Researcher: The target is the Por secretion system C-terminal sorting domain-containing protein from Chryseobacterium oleae.

Target sequence: MWTFGDGTTSTVINPVHLYAASGTYTVSLKVTKNSCSETFTKTINTSQLSVSDYAVKKFQFYPNPVSDTGFLKTEKFIKEIEIYSIDGRKIKTLPYSKVNDIKIDFSAYSKGIYILTILFEDGNSERLKIIKE

Starting nanobody, numbered sequentially along the chain: QVQLQESGGGLVQAGGSLRLSCAASRSISSISAMNWYRQPPGMQRELVATIYIDGSTDYADSVKGRFTISRDRARNTVYLQMNSLKPEDTGVYYCNARLLNEESLSFSDYWGQGTQVTVSS

Structure prediction before any mutation:
Amino acid sequence: MWTFGDGTTSTVINPVHLYAASGTYTVSLKVTKNSCSETFTKTINTSQLSVSDYAVKKFQFYPNPVSDTGFLKTEKFIKEIEIYSIDGRKIKTLPYSKVNDIKIDFSAYSKGIYILTILFEDGNSERLKIIKE
Amino acid sequence: QVQLQESGGGLVQAGGSLRLSCAASRSISSISAMNWYRQPPGMQRELVATIYIDGSTDYADSVKGRFTISRDRARNTVYLQMNSLKPEDTGVYYCNARLLNEESLSFSDYWGQGTQVTVSS
Repeated sequence: MWTFGDGTTSTVINPVHLYAASGTYTVSLKVTKNSCSETFTKTINTSQLSVSDYAVKKFQFYPNPVSDTGFLKTEKFIKEIEIYSIDGRKIKTLPYSKVNDIKIDFSAYSKGIYILTILFEDGNSERLKIIKE
Repeated sequence: QVQLQESGGGLVQAGGSLRLSCAASRSISSISAMNWYRQPPGMQRELVATIYIDGSTDYADSVKGRFTISRDRARNTVYLQMNSLKPEDTGVYYCNARLLNEESLSFSDYWGQGTQVTVSS
């Protein structure tokens, strides 16, 4: 099921949605199969849509690949961010309180692939692959 | 799941050398790091050496210049060459494999049973 960040929803696999006002919206897709579910989100500006932009998660990290600054927007409050290299070395732990819209500085990191672990205040966590260029 | 089996431990006099081996039960392309830990008598387990997927290595300060970690990917085996051994190096040495689950992007650790190294003065 899709949510479009303006209070509307859809169950169409590839929906076309028109926003009444210009702005930045968080779009999400929840996919459920055999009691397993996964949520994808994406933050969009209404002047920049394409068909491929409808695949979204519970959170959005951009840009990916990142050069200097990455932006993370989430549904839930973030308690902690852990950054790992692809080989499992913990690079950084970033604590937070009552925030769900943050920026993370990658300017000092070597080019490569990183795993970002998002620990939420409700105890749940999410992980994503970050490409640093 | 990975099973790890250490070998090569034993009794050696101070100044001597030993080579530990750790054989992995499967070839796993997602092995992120292989580690050697040791547990001295009555002390906590401590990291000794790491070899990462790109071949780079790290060592505890207490073993730098004396120990060398290496890997044979064809045989799924990691080695720890221990030179200039000291009585302080006595302990149970454990092999550890850290694997990335690419679907969940989480890391899991797998441990061997350990091999005893005793360095006499």

Modeller: All structures and binding effects here are computed, with no experimental measurement behind them.

Researcher: The first candidate is L100F, in the binder's CDR3. What happens?

Modeller: Computed binding goes down. Phenylalanine is a larger, flatter hydrophobe than leucine, but neither sequence docks convincingly, so contacts cannot explain the drop. The starting sequence remains the parent.

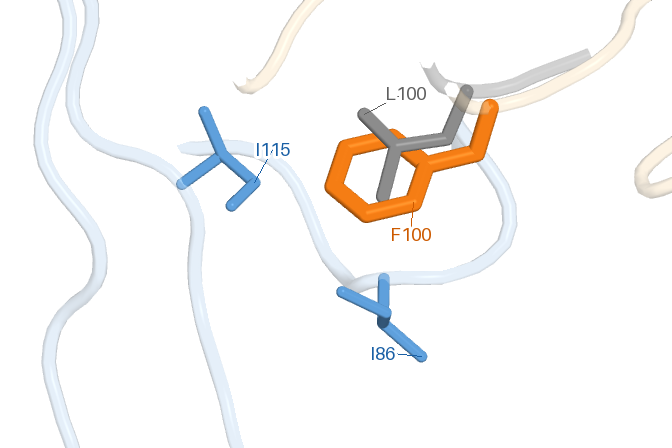
L100F near target I86 and I115, with the old side chain gray, the new one orange and target residues blue. In every panel, a dashed line is a polar contact in that particular model; the text follows the consensus of the predictions, so the two can differ.

Researcher: What about A33R in CDR1 with S104E/L105W in CDR3?

Modeller: The predicted effect is negative. The edits add bulk and charges of both signs, but the binding mode stays uncertain and none can be singled out. They are dropped.

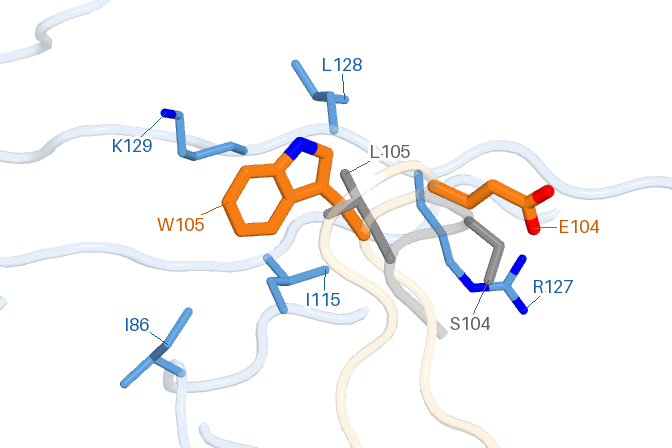
S104E and L105W with target I86, I115, R127, L128 and K129.

Researcher: And F107W, further along CDR3?

Modeller: Computed binding goes up, and a credible pose appears. The binder's W107 lies against target Y84, I86, D87, G88 and I115, and hydrogen bonds to the backbone of I86. Tryptophan offers a broader ring system than phenylalanine, plus an NH donor. That probably suits this patch, where hydrophobic side chains sit beside accessible loop backbone. F107W enters the parent sequence.

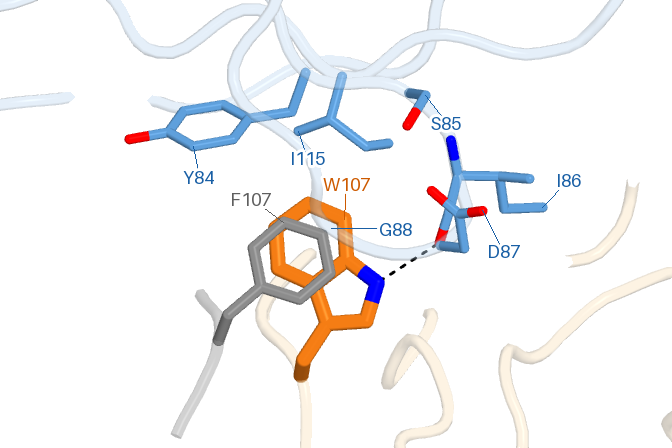
F107W among target Y84, S85, I86, D87, G88 and I115.

Researcher: How does Y52F/I53L/D54Y in CDR2 compare with that?

Modeller: It is expected to hurt badly. In the parent, binder Y52 rests on target R89, binder I53 touches target D87, and binder D54 forms a salt bridge with R89. The candidate has no reliable pose. Removing the acid facing R89 could contribute, though so could the lost hydroxyl or altered branching. The parent stays.

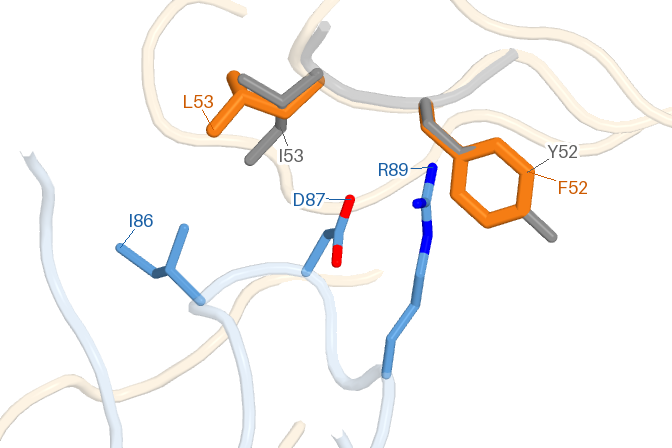
Y52F and I53L, laid onto the parent's pose, with target I86, D87 and R89.

Researcher: Next is L105E/W107Y, both in CDR3.

Modeller: Computed binding falls sharply, and the edits are discarded. Binder L105 normally nestles against target I115, R127, L128 and K129, whereas this candidate finds no dependable placement. Glutamate might seem a match for those basic residues, but their long side chains also offer nonpolar surface that leucine can cover. Tyrosine, meanwhile, cannot reproduce the shape of the binder's W107. Either change could be responsible.

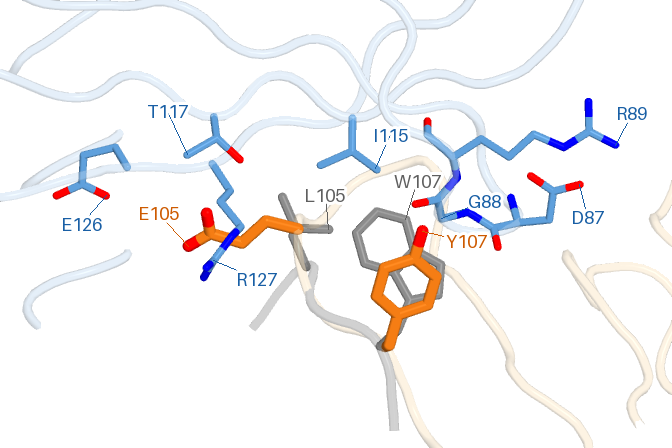
L105E and W107Y, overlaid on the parent's pose, with target D87, G88, R89, I115 and R127.

Researcher: What does S106N do by itself?

Modeller: Computed binding hardly moves. Binder S106 only grazes target R127, while the longer asparagine hydrogen bonds to it. Elsewhere, binder L100 picks up target I86 and binder L105 loses target I115. These shifts may cancel, or an exposed hydrogen bond may offer little over one to water. The parent keeps serine.

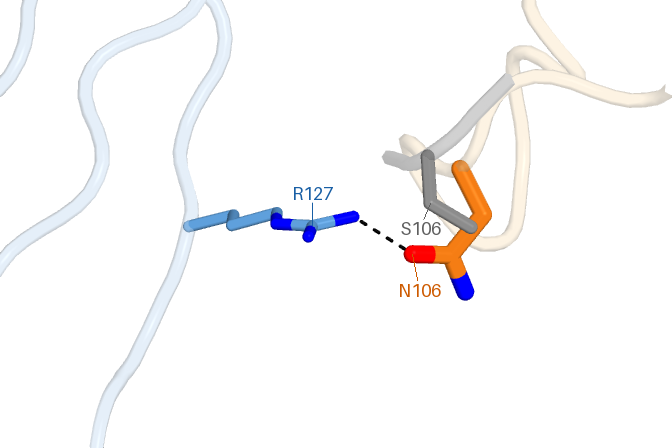
S106N beside target R127.

Researcher: And alanines at both CDR3 serines, S104A/S106A?

Modeller: The predicted effect is strongly negative. Both serines merely brush target R127, yet the candidate no longer docks convincingly. Such slight contacts don't explain the loss, although the serines might influence the loop's shape. Both are retained.

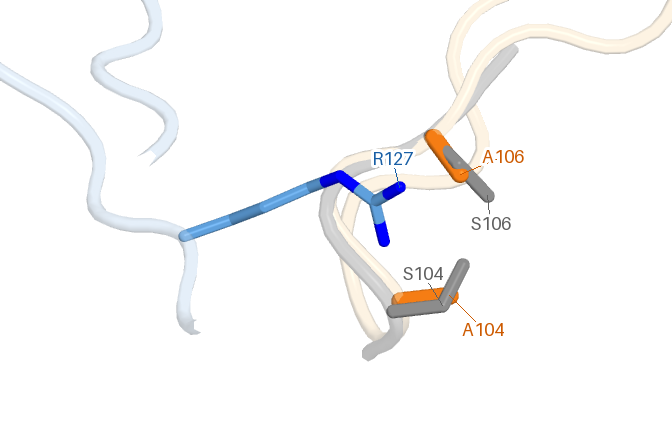
S104A and S106A near target R127.

Researcher: How about Y52E/S104Q/S106V, across CDR2 and CDR3?

Modeller: Computed binding drops steeply, so the parent stands. The binder's Y52 contact with target R89 and the serines' faint contacts with target R127 give way to an uncertain pose. Glutamate could pair with R89, but it would also approach the acidic target D87. Repulsion is plausible, though the CDR3 edits may matter as much.

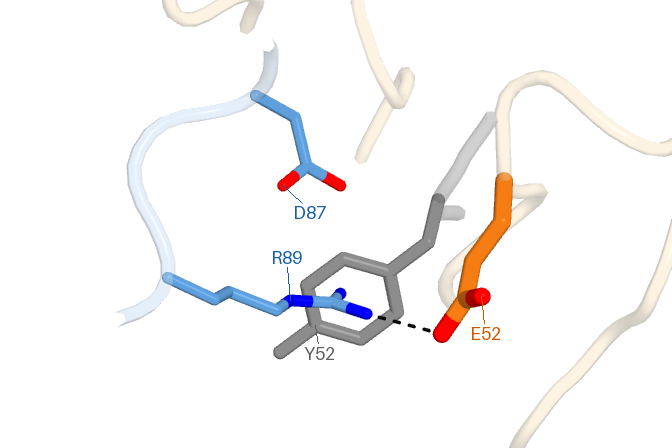
Y52E with target D87 and R89.

Researcher: What comes of the arginine pair Y52R/S106R?

Modeller: It is expected to help. Binder position 52 trades packing on target R89 for packing and a salt bridge with target D87. Binder R106 lies along target R127, which serine scarcely reached. Binder R98 also gains contact with D87, as binder I53 loses it.

Both new arginines sit near a like charge, R52 by target R89 and R106 by target R127. The salt bridge and extra packing may outweigh that cost, but neither edit can take the credit alone. Both join W107 in the parent sequence.

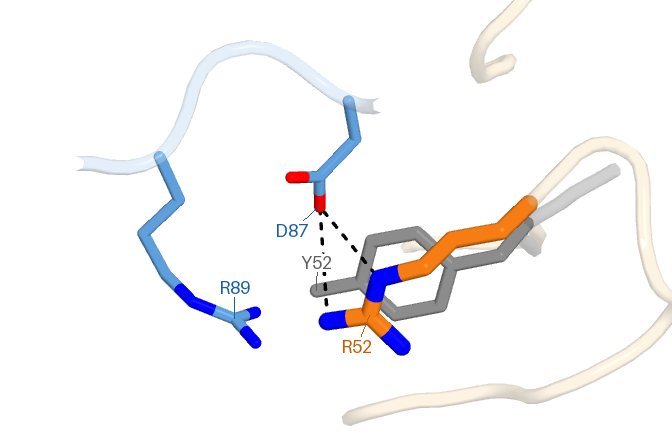
Y52R with target D87 and R89, the previous binder laid onto the new pose.

Researcher: From there, what does S104N/L105R do in CDR3?

Modeller: Computed binding goes down a long way, and no trustworthy pose remains. In the parent, binder L105 covers its patch around target I115 and makes a backbone hydrogen bond to target R127. Arginine would bring positive charge close to target R127 and K129, a likely penalty. Losing the binder's S104, despite its marginal contact, may also count. Neither edit is kept.

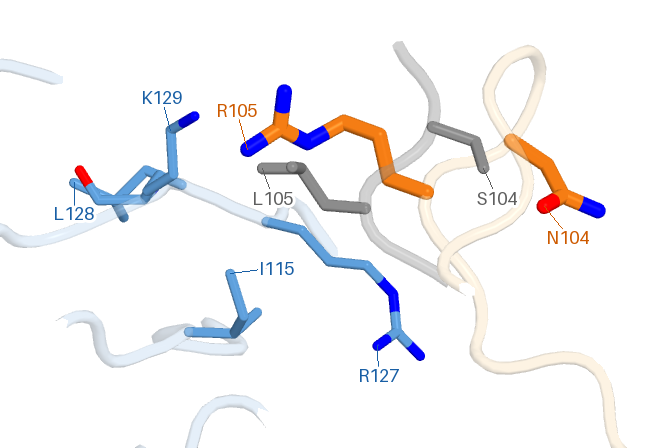
S104N and L105R, placed on the parent's pose, with target I115, R127, L128 and K129.

Researcher: Then E102Y/R106S, which restores the CDR3 serine?

Modeller: That is expected to hurt. Binder E102 forms a salt bridge with target K129, whereas tyrosine only leans against it. Serine at binder position 106 relieves the like-charge pairing with target R127 but gives up most of the contact. Charge pairing, packing or both may be worth preserving here. The parent is unchanged.

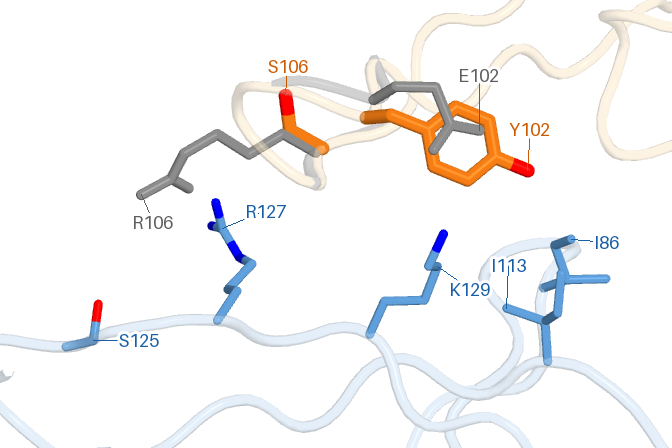
E102Y and R106S with target I86, I113, S125, R127 and K129.

Researcher: What about S32K in CDR1 with S104K/R106L in CDR3?

Modeller: The predicted effect is heavily negative, and the edits are set aside. Binder S32 sat against target I86, with binder S104 and R106 by target R127, and now the docking is unresolved. A long, charged lysine may fit poorly beside I86, and the other lysine could repel R127. Leucine's share cannot be separated from theirs.

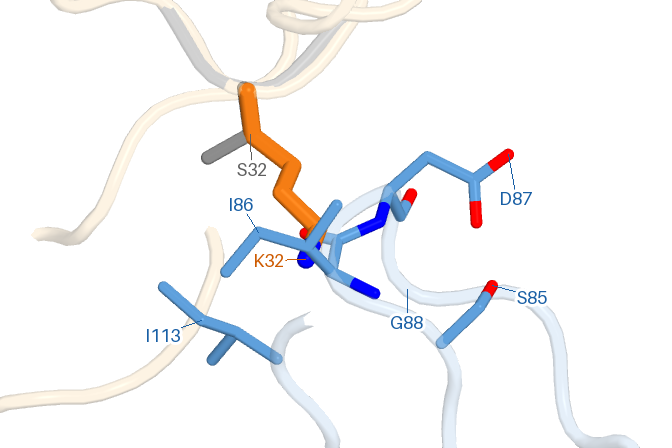
S32K, superimposed on the parent's pose, with target S85, I86, D87, G88 and I113.

Researcher: How does the CDR2 edit D58Y fare alone?

Modeller: The predicted effect is about neutral. Binder D58 makes a salt bridge with target R89, and tyrosine packs against that residue instead. Aromatic rings can associate favorably with arginine, so this looks like an even exchange. The parent keeps aspartate.

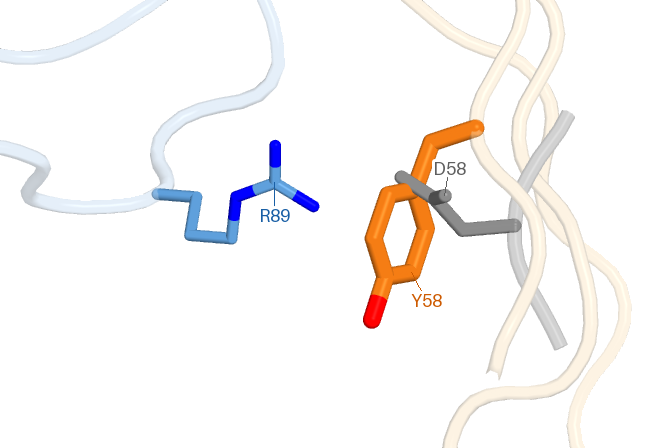
D58Y beside target R89.

Researcher: And combined as I53S/D58Y/L100I?

Modeller: Computed binding goes down. Binder position 53 loses its light touch on target I86, and Y58 makes no lasting target contact, leaving the R89 salt bridge unreplaced. In CDR3, binder I100 reaches target I86 as well as the I115 that leucine touched. Since D58Y alone was neutral, the other edits or their combination probably account for the decline. None is carried forward.

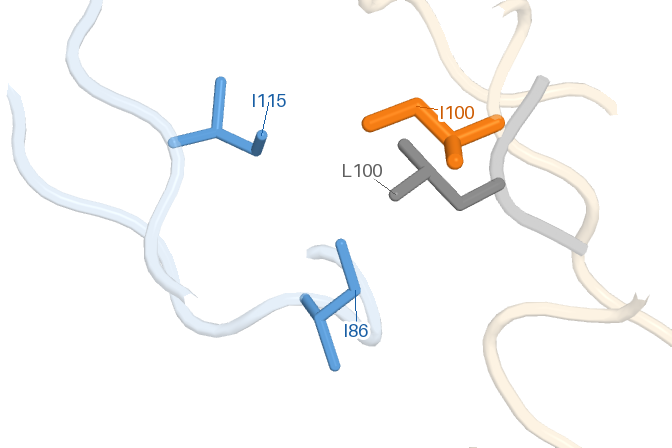
L100I with target I86 and I115.

Researcher: What about the neighboring CDR3 edit, L99I?

Modeller: Computed binding is essentially level, and leucine stays. Neither side chain consistently touches the target. Binder R52 does lose its packing and salt bridge with target D87, and binder D58 its bridge with target R89. The contacts don't explain why that costs so little, which cautions against treating either bridge as indispensable.

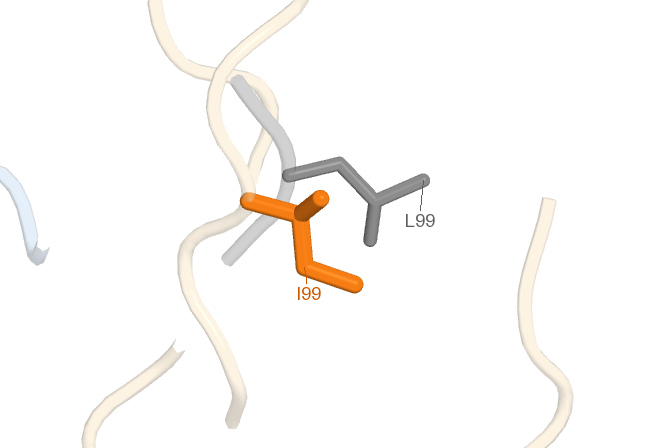
L99I, with no target residue close enough to be drawn.

Researcher: Next, R52K in CDR2 with L105V in CDR3.

Modeller: This is expected to hurt considerably. Binder K52 still touches target D87 and sits near the positive target R89, but makes no salt bridge. Binder V105 keeps target I115 and R127 while losing L128, K129 and the backbone hydrogen bond. Given that the bridge also vanished with L99I at little cost, I suspect valine's shorter reach, though the edits are not separated. The parent holds.

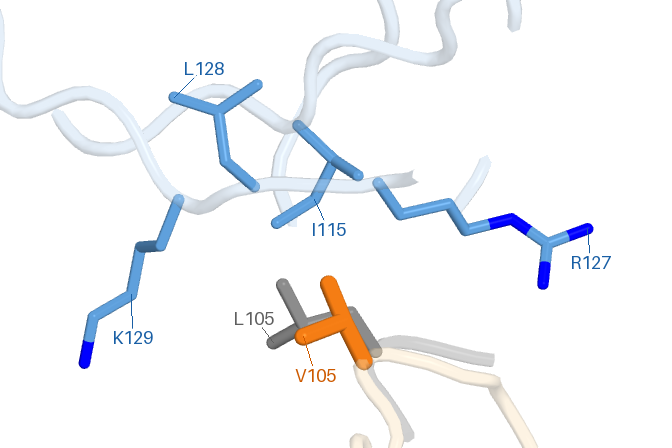
L105V with target I115, R127, L128 and K129.

Researcher: And S32T in CDR1 with S56G/D58Y in CDR2?

Modeller: The predicted effect is positive, and all three edits are kept. Binder T32 touches target I86 as serine did, with an extra methyl that may suit this hydrophobic neighbor. Binder position 56 has no stable target contact before or after, though glycine could let the loop relax. Binder Y58 again replaces the salt bridge to target R89 with packing. Binder T50 also comes to rest on target D87, while binder R98 stops packing there. D58Y was neutral alone, so the gain presumably needs at least one of its companions.

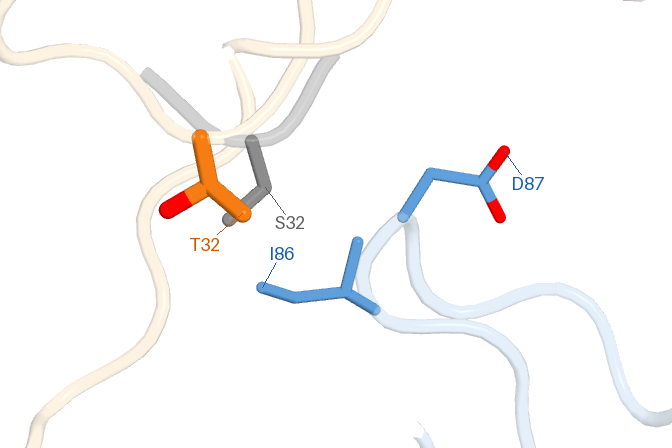
S32T with target I86 and D87.

Researcher: Which design comes out best overall?

Modeller: That last candidate, which carries S32T/Y52R/S56G/D58Y/S106R/F107W. Its computed binding is far above the start's, though the modelled interface is only moderately certain.

Final sequence: QVQLQESGGGLVQAGGSLRLSCAASRSISSITAMNWYRQPPGMQRELVATIRIDGGTYYADSVKGRFTISRDRARNTVYLQMNSLKPEDTGVYYCNARLLNEESLRWSDYWGQGTQVTVSS

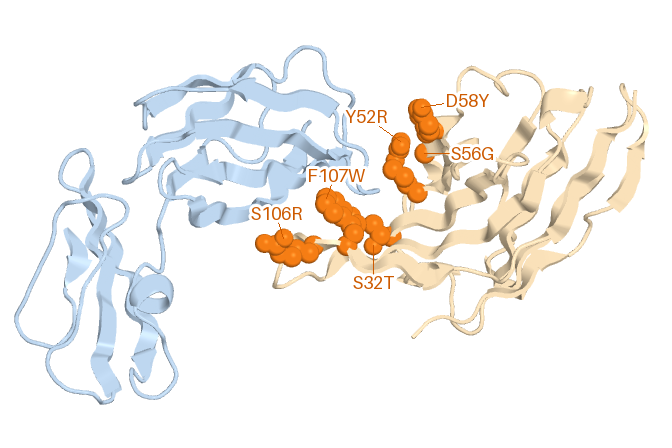
The whole final complex, with the target pale blue, the binder pale orange and side chains that differ from the start as orange spheres.

Researcher: So what does this target want from a binder?

Modeller: The predictions favor a hydrophobic CDR3 core. Tryptophan at binder 107 has the clearest support, spanning target Y84, the I86 to G88 loop stretch and I115 while hydrogen bonding to the backbone. Leucines at binder 100 and 105 also cover I115, with the latter reaching target R127 through K129. At the edge, the favored design pairs an acid at binder 102 with K129 and lays an arginine at 106 along R127.

Around target D87, the predictions favor arginine at binder 52, supported by binder A33, T50 and an R98 hydrogen bond to the target backbone. A small residue such as threonine at binder 32 fits beside target I86, and either tyrosine or aspartate at binder 58 can meet target R89.

They argue against charging or shortening binder L105, shrinking W107, replacing S104, or putting an acid at 52 or a lysine at 32. Those warnings all come from combined edits, so each is tentative.